A lone histidine, the only one in the sequence, sits on a strand at the edge of this site on the co-chaperonin GroES from Bacteria candidate phyla. Beside it lie the N-terminal loop, a strand rich in isoleucine and acidic residues, and a loop carrying an arginine.

Target: MFMNIKPLSNHLFIEAVELEKTTASGIVLPETAEKEKPIKGKVIATGPGKINEKGERLPMSVKVGDLVLFKKYGPDEIEIEGKKYLVGDEDDILAILD

Starting minibinder, 71 residues: SSKKEKIEEEIKRILKEFLRSQKKLHKRYEEKEAELDGEDGDKALKEIDEIDEEFEAITAEFIKKIKKAQS

Predicted complex (target, then binder):
């Protein structure tokens, strides 16, 4: 269903990766740390890239399928059919994960 | 379950409206991008910026409607 989204410019739609209650070491994350931590997600749609002041298209730094860390408070979060999605743009990406 | 099904149906309607609006913006965007190399390239760039702002607005409305349908 969501595969028909075609963002413009440098906009992104991300499927949030489910956050586990415990870390790999079994330690429960503090509530404050969870509030301020970036959100991990998989890119499900990208725009073609922003057109700069010279009329040149800047290529996206990410592609569909990439795993990224997003700002917690930059992108909007929505839930559709039990899955969480993030909507934002390339400026909201903190890191690309491999 | 009946309430959940009605919410899911509303979400599908909202998504369909968003996709239709997105399609209209893509058509306008392509038309203006084709004008970038013409006499009015600076005007086309300004219109592309305006279309991008409109895309942000329809996306924000889409998110708002999804959240309202689930509240």
């Amino acid at each position: 269903m969501f595969m028909n989204i075609k963002p413009l410019s440098n906009h992104l739609f991300i499927e949030a990766v489910e956050l586990e209650k415990t870390t790999a070491s079994g330690i429960v994350l503090p509530e404050t740390a969870e509030k301020e931590k970036p959100i991990k997600g998989k890119v499900i749609a990208t725009g073609p890239g922003k057109i700069n002041e010279k009329g040149e298209r800047l290529p996206m730094s990410v592609k569909v399928g990439d795993l990224v860390l997003f700002k917690k408070y930059g992108p909007d979060e929505i839930e559709i059919e039990g899955k969480k999605y993030l909507v934002g743009d390339e400026d909201d990406i903190l890191a690309i994960l491999d | 379950s009946s309430k959940k099904e009605k919410i899911e149906e509303e979400i599908k309607r909202i998504l369909k409206e968003f996709l239709r609006s997105q399609k209209k913006l893509h058509k306008r965007y392509e038309e203006k991008e084709a004008e970038l190399d013409g006499e009015d390239g600076d005007k086309a760039l300004k219109e592309i910026d305006e279309i991008d702002e409109e895309f942000e607005a329809i996306t924000a409305e889409f998110i708002k409607k999804i959240k309202k349908a689930q509240s």

Binder helix 1 ran along the target's Met1 to Leu8 and on to Ile51, while helix 2 returned past His11 toward Ile78. The structures and all effects on binding came from a prediction model's assessment of the interface, with nothing measured.

Each design was compared with the parent sequence, the best so far, and mutations carried forward only where I say so. Mutated positions belong to the binder, and the residues they touch belong to the target.

## Design 1

Glu56Asp + Phe62Asn + Gln70Thr changed a His11 contact, a ring against Phe2 and Ile78, and a hydrogen bond to the Glu79 backbone. Predicted binding was weaker. Asp56 hydrogen-bonded to His11, but Asn62 had no steady partner and Thr70 only grazed Glu79. Losing both hydrophobic cover and a backbone bond probably outweighed the gain.

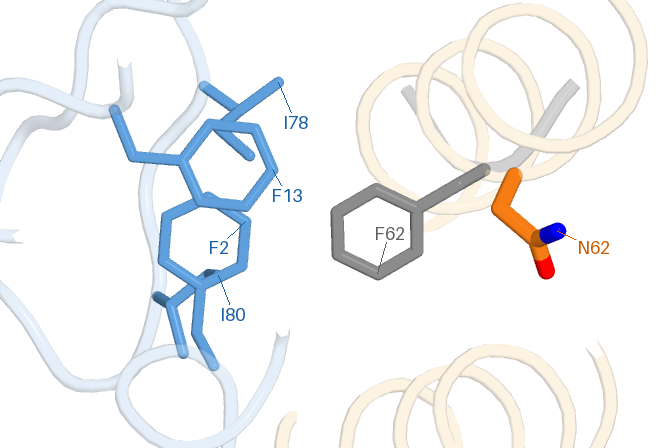
Phe62Asn near Phe2 and Ile78, with the old side chain gray, the new one orange and target residues blue. Only one of the repeated predictions is pictured each time, with dashes for its possible hydrogen bonds; some don't hold up in repeat predictions, and the text doesn't count them.

## Design 2

In Leu19Asn + Glu33Gln + Ile66Arg, the leucine had rested on Asn4 and Ile5, the glutamate on Ile51 and Arg57, and the isoleucine on Ile80. The predicted effect was strongly negative. The model could not place the binder reliably, plausibly because two hydrophobic contacts turned polar while a salt bridge lost its charge.

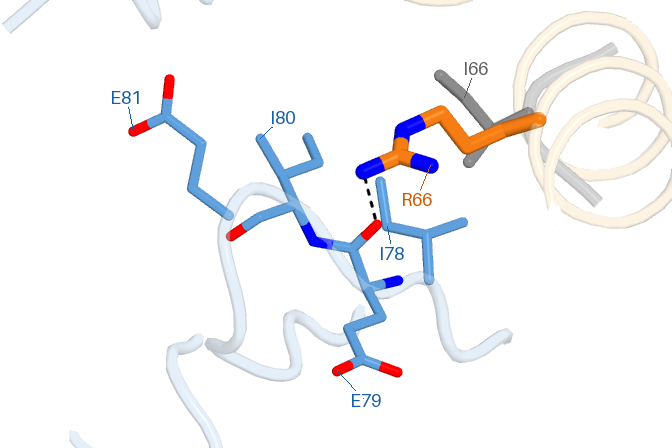
Ile66Arg beside target Ile78, Glu79 and Ile80.

## Design 3

Next was Lys12Arg + Thr59Phe + Ile63Val + Gln70Asn. Lys12 had touched Met1, Thr59 had skimmed Phe13 and Val87, Ile63 had covered Asp76, Ile78 and Val87, and Gln70 had bonded to the Glu79 backbone.

Predicted binding was stronger, and this became the parent sequence. Arg12 added a salt bridge to Glu81, Phe59 settled against Ile5 and Val87, and positions 63 and 70 kept their partners. The charge pair and better-filled hydrophobic patch are likely contributors, though neither was tested alone.

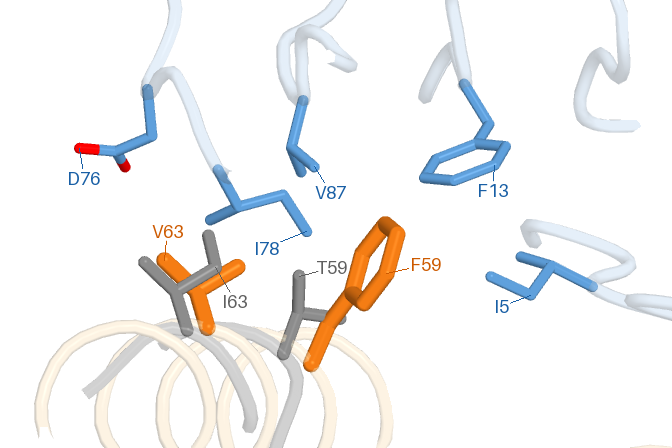
Ile63Val and Thr59Phe facing target Ile5, Ile78 and Val87.

## Design 4

Glu8Ser + Arg12Asn + Leu15His + Glu33His replaced a marginal Glu81 contact, the salt bridges to Glu81 and Arg57, and a leucine on Met1, Met3 and Ile5. This was predicted to impair binding. Ser8 and Asn12 lacked steady partners, His15 held only Met3, and His33 hydrogen-bonded to Arg57. Neutral polar groups apparently could not replace the charge pairs and leucine packing.

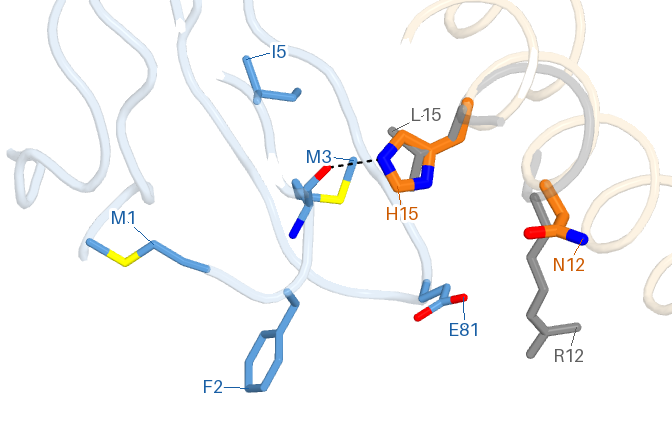
Leu15His and Arg12Asn near target Met1, Met3 and Glu81.

## Design 5

Arg12Thr + Asp52Tyr + Phe55Ala + Phe62Gly altered residues that had met Met1 and Glu81, brushed Leu8 and Ser9, covered Pro7 and Leu8, and touched Ile5, respectively. Predicted binding was far weaker, with no dependable placement. Removing two rings probably hollowed out the interface, and glycine may have destabilized helix 2.

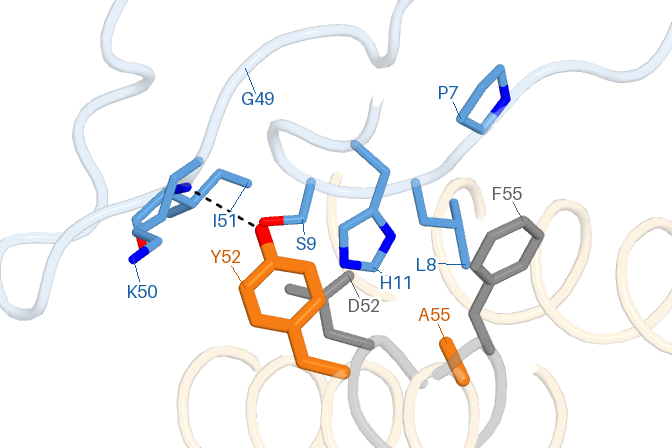
Asp52Tyr and Phe55Ala near target Pro7, Leu8 and Ser9.

## Design 6

Before Glu8Asp + His26Leu + Ile66Val, Glu8 barely reached Glu81, His26 bonded to the Lys6 backbone and lay against Lys6 and Leu8, and Ile66 touched Ile78. The set was predicted to diminish binding sharply. Asp8 contacted Glu81, while Leu26 and Val66 only skimmed the target. Leucine's side chain cannot hydrogen-bond, making position 26 a reasonable suspect.

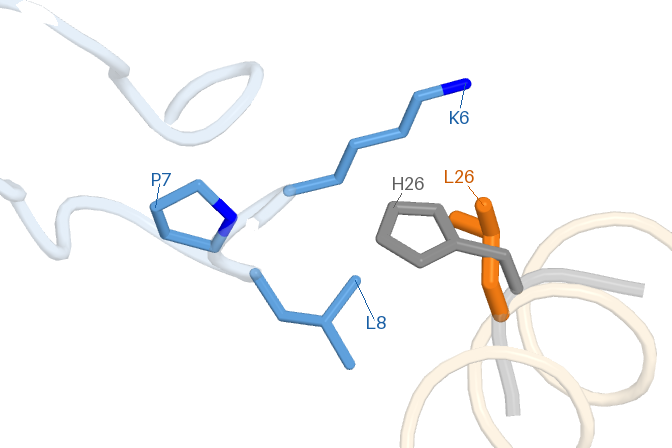
His26Leu beside target Lys6, Pro7 and Leu8.

## Design 7

Glu8His + Ile48Phe + Glu56Thr + Ile66Trp involved the faint Glu81 contact, isoleucines on Ile51 and Ile78, and Glu56's hydrogen bond to His11. Predicted binding became much weaker, and no trustworthy complex emerged. The large rings may have crowded spots that fitted isoleucine, but there were no contacts to confirm that.

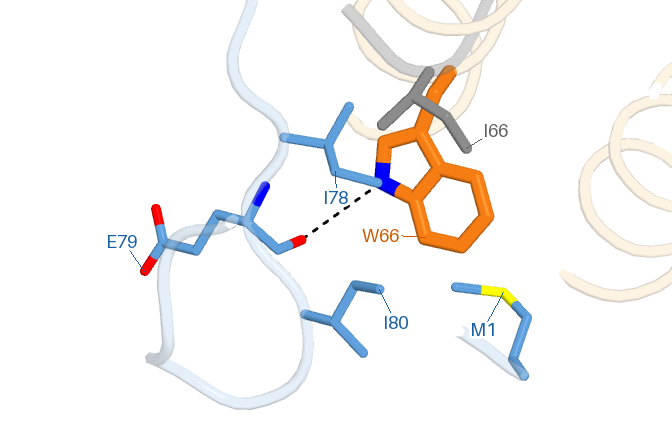
Ile66Trp near target Ile78 and Ile80.

## Design 8

With Leu36Ile + Ile48Glu + Glu56Gln, the first two residues had packed against Ile51 and the third had bonded to His11. The predicted effect was negative. Glu48 kept Ile51 and paired with Arg57, and Gln56 kept its bond, but Ile36 lost contact. Binder Leu15, Leu19 and Phe62 all left target Ile5, which may have cost more than the salt bridge returned.

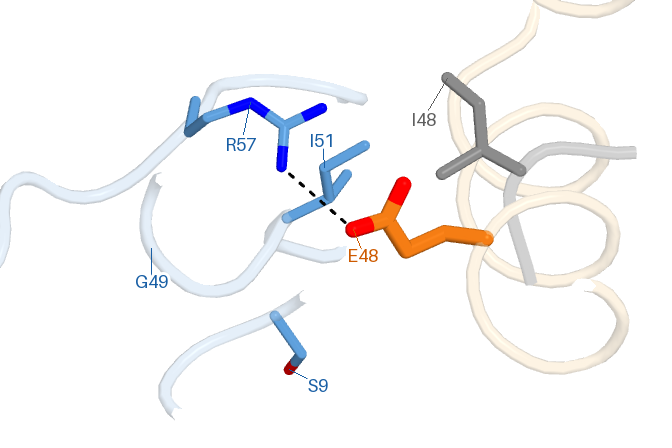
Ile48Glu near target Ile51 and Arg57.

## Design 9

His26Asn + Asp52Glu + Phe55Tyr changed the Lys6 backbone partner, a loose contact with Leu8 and Ser9, and the ring on Pro7 and Leu8. These were predicted to impair binding severely. Asn26 retained the hydrogen bond but stopped packing on Lys6, Glu52 barely reached Ser9, and Tyr55 traded Pro7 for His11. Shape here probably mattered alongside hydrogen bonding.

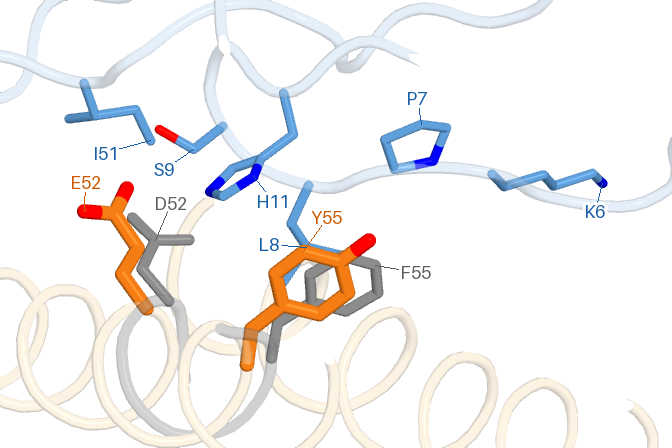
Phe55Tyr and Asp52Glu near target Pro7, Leu8 and His11.

## Design 10

Leu36Arg + Leu45Ile + Phe59Leu + Phe62Leu swapped two leucines on the Ile51 loop and two rings on Ile5, with Phe59 also touching Val87. Predicted binding was essentially unchanged, so the parent sequence stayed.

Arg36 kept Ile51 and bonded to the Gly55 backbone, although close to the like-charged Arg57. Ile45 moved to Gly55, Leu59 kept Val87, and Leu62 lost contact. Either the rings were dispensable or the new bond compensated.

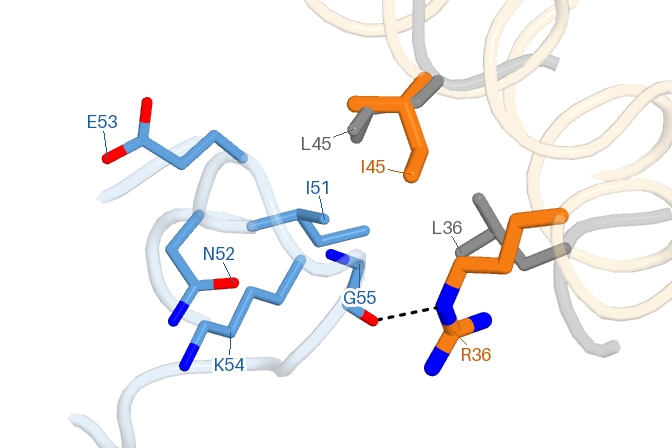
Leu45Ile and Leu36Arg along target Ile51 to Gly55.

## Design 11

In Ile11Phe + Arg12His + His26Met + Phe59Leu, the old residues had touched Ile80, Met1 and Glu81, Lys6 and Leu8, and Ile5 and Val87, in that order. Predicted binding came out weaker. Phe11 kept Ile80, and Leu59 met Phe13 and Val87. His12 reduced the salt bridge to a hydrogen bond and Met26 packed without bonding to the backbone, both plausible costs.

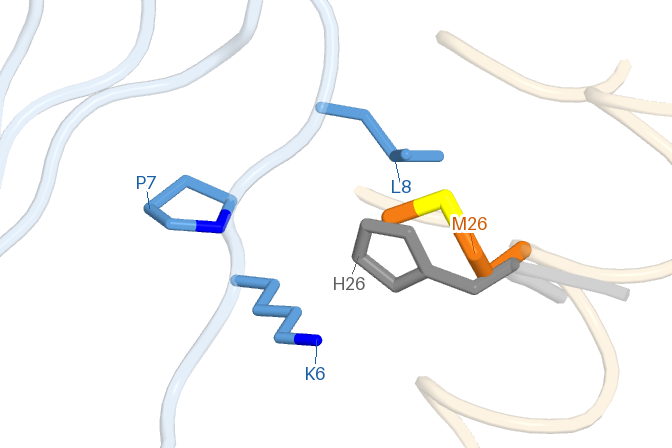
His26Met against target Lys6 and Leu8.

## Design 12

Arg12Lys + Leu45Asn + Glu56Gln + Ile66Met changed contacts with Met1 and Glu81, Ile51 and Glu53, His11, and Ile78. A large negative effect was predicted. Asn45 bonded to the Asn52 and Glu53 backbone, Gln56 held His11, and Met66 shifted to Ile80. Lys12 found no steady partner, suggesting that charge alone did not reproduce arginine's reach.

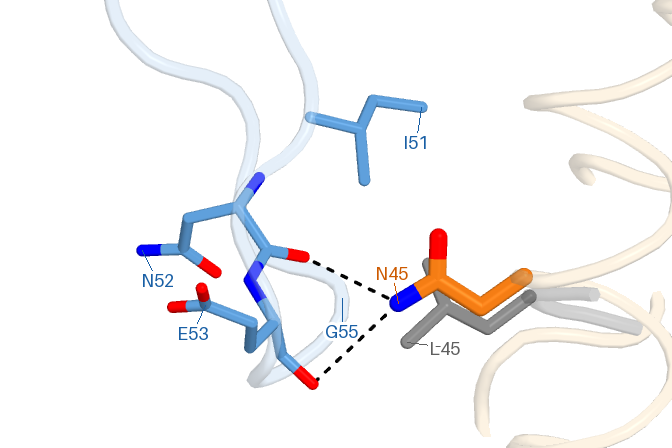
Leu45Asn beside target Asn52 and Glu53.

## Design 13

Glu8Asp + Phe55Ile + Glu56Lys altered the light Glu81 contact, the ring over Pro7 and Leu8, and the His11 hydrogen bond. They were predicted to diminish binding greatly. Asp8 stayed marginal, Ile55 kept only Leu8, and Lys56 hardly touched His11. Proline stacks well against aromatic rings, and lysine cannot accept a hydrogen bond, so either mutation could have hurt.

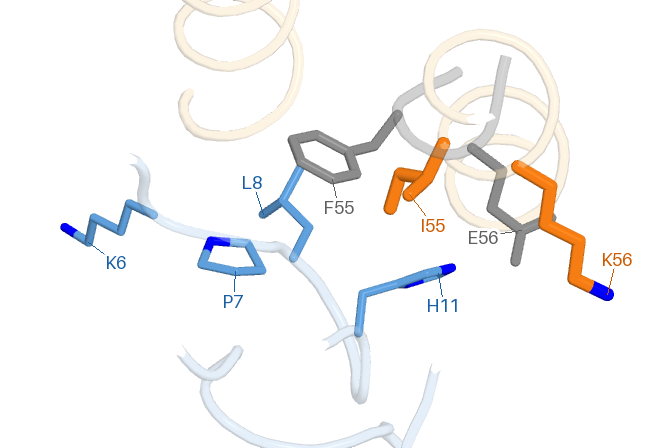
Phe55Ile and Glu56Lys near target Pro7, Leu8 and His11.

## Design 14

For Glu8Arg + Leu19Met + Glu56Trp, the earlier contacts were slight with Glu81, close with Asn4 and Ile5, and hydrogen-bonded with His11. Predicted binding was much weaker. Arg8 formed no salt bridge, Met19 kept its partners, and Trp56 held His11 while adding Val87 and Gly88. Binder Gln22 lost its Asn4 bond and Ile5 packing, so the extra bulk may have shifted the helices.

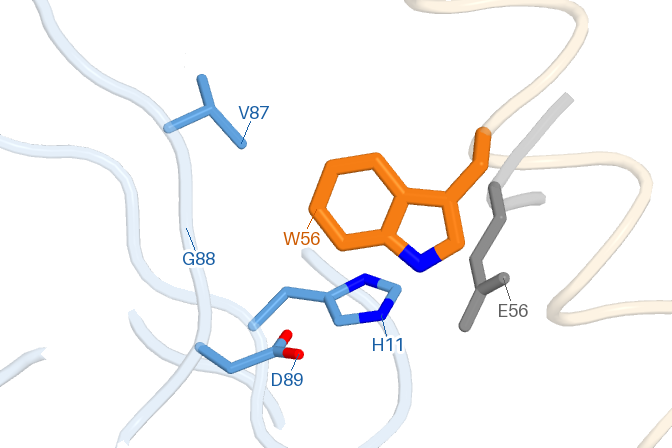
Glu56Trp near target His11, Val87 and Gly88.

## Design 15

Then came Gln22Glu + His26Gln + Tyr29Met + Lys67Arg. Gln22 had bonded to the Asn4 and Lys6 backbone, His26 to the Lys6 backbone, and Tyr29 to Arg57 while covering Leu8. Lys67 had paired with Asp76.

The predicted effect was heavily negative. Arg67 kept Asp76 and added the Glu77 backbone, but Glu22 lost Asn4, Gln26 lost its bond, and Met29 barely met Leu8. Glutamine both donates and accepts hydrogen bonds, which probably suited this exposed backbone better than a carboxylate did.

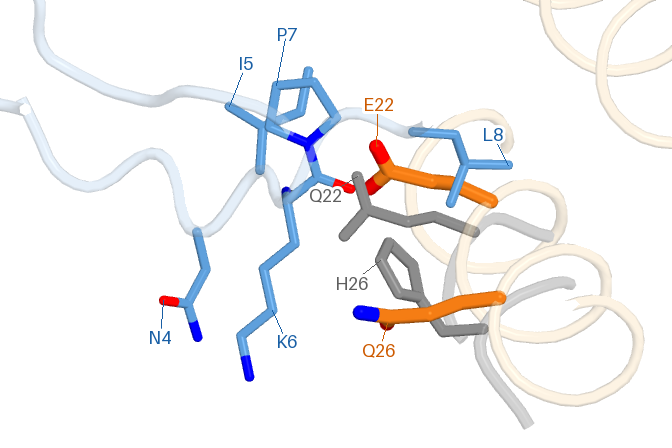
Gln22Glu and His26Gln along target Asn4 to Leu8.

## Design 16

Gln22Asn + Tyr29His + Ile48Leu + Glu56Val replaced the partners of Asn4 to Lys6, Leu8 and Arg57, Ile51, and His11. This combination was predicted to impair binding badly. Asn22 kept only the Lys6 bond, His29 packed on Leu8 and Ile51 without bonding to Arg57, and Leu48 and Val56 made glancing contacts. Asparagine was probably too short to span the backbone.

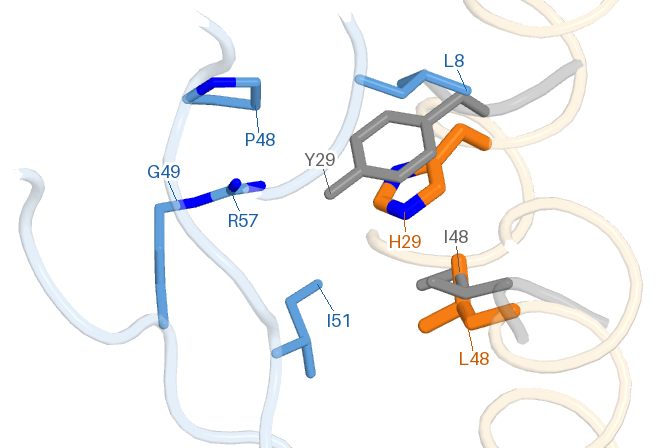
Tyr29His and Ile48Leu near target Leu8, Ile51 and Arg57.

## Design 17

Gln22Tyr + Phe62Arg + Val63Ile changed the same backbone-binding glutamine, a ring on Ile5, and a valine on Asp76, Ile78 and Val87. Predicted binding was far weaker. The binder adopted another pose, with Tyr22 on Ile5 and Val87, Arg62 paired with Glu77, and Ile63 on Tyr73. Losing the backbone bonds and placing a charge at a hydrophobic patch may have dislodged it.

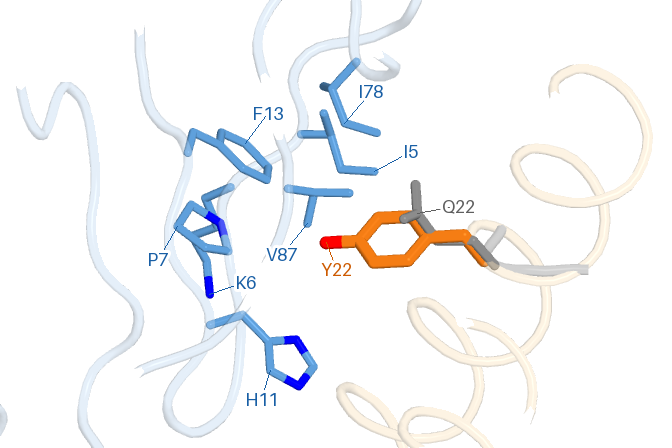
Gln22Tyr near target Ile5 and Val87, with the old binder laid onto the new pose.

## Design 18

In Glu8Asp + Lys23Glu + Ile66Val, Glu8 had grazed Glu81, Lys23 had no steady partner, and Ile66 had touched Ile78. The mutations were predicted to boost binding, giving a new parent sequence. Asp8 touched Glu81 despite their like charges, Glu23 remained free, and Val66 kept Ile78.

These contacts do not explain the gain. However, design 6 shared two of the mutations, which points to His26Leu as its problem, unless Lys23Glu made the difference.

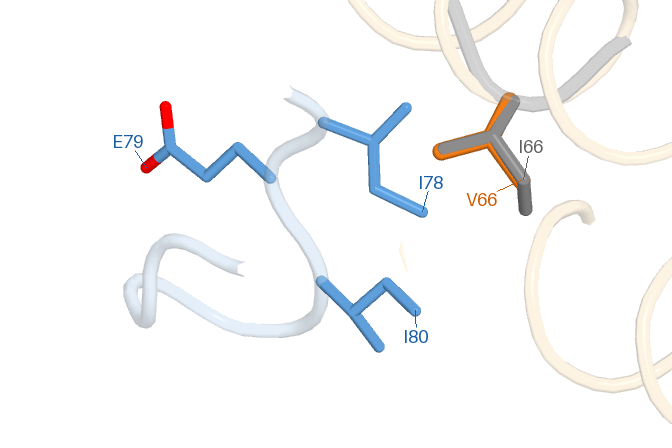
Ile66Val beside target Ile78, Glu79 and Ile80.

## Design 19

Gln22Asp + Leu45Phe + Val63Ala + Val66Ile altered the Asn4 and Lys6 backbone bonds, a Glu53 contact, and two valines on Ile78. The predicted effect was strongly negative. Phe45 spread over Ile51 to Glu53, but Asp22 kept only the Lys6 bond, and Ala63 and Ile66 scarcely reached Ile78. Shortening positions 22 and 63 likely loosened both helices' hold.

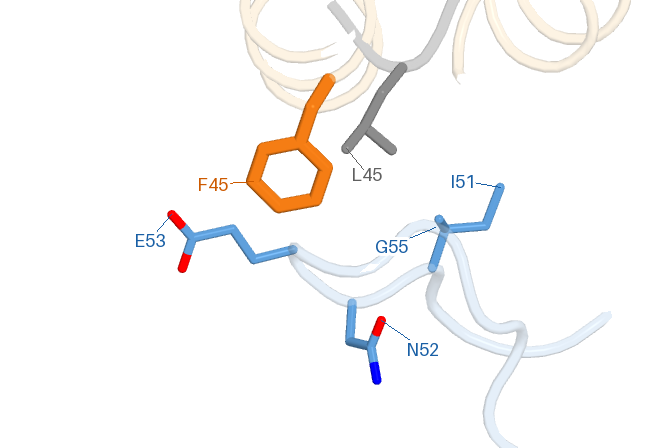
Leu45Phe against target Ile51, Asn52 and Glu53.

## What the predictions favor

Design 18 was the best overall, with a confidently modelled interface and far stronger predicted binding than the start. It carried Glu8Asp + Lys12Arg + Lys23Glu + Thr59Phe + Ile63Val + Ile66Val + Gln70Asn.

Final sequence: SSKKEKIDEEIRRILKEFLRSQEKLHKRYEEKEAELDGEDGDKALKEIDEIDEEFEAIFAEFVKKVKKANS

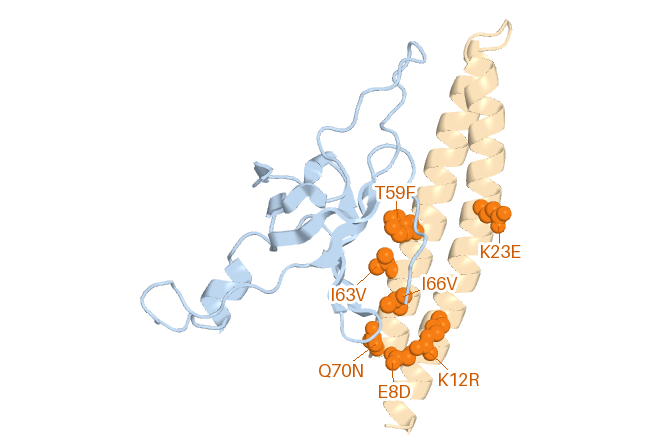
The final complex, with the target pale blue, the binder pale orange and side chains that differ from the start as orange spheres.

Since mutations always came in groups, these preferences are inferences. The predictions favor binder Gln22 and His26 bonding to the target's Asn4 to Lys6 backbone, Phe55 covering Pro7 and Leu8, and Glu56 meeting His11. Every design that replaced one of these had weaker predicted binding.

Around them, the target's Ile5, Ile78 and Val87 favored hydrophobic partners: leucines at binder positions 15 and 19, phenylalanine or possibly leucine at 59 and 62, and compact valines at 63 and 66. Binder Leu36 and Ile48 covered target Ile51. At the rim, the favored pairs were binder Arg12 with target Glu81, Glu33 and Tyr29 with Arg57, Lys67 with Asp76, and Asn70 with the Glu79 backbone.

The predictions argue against shortening or charging binder position 22, putting polar groups at 15, 19 or 62, and adding bulk at 56 or 66. New peripheral contacts generally did not help when the hold on the target's Asn4 to Leu8 stretch slipped.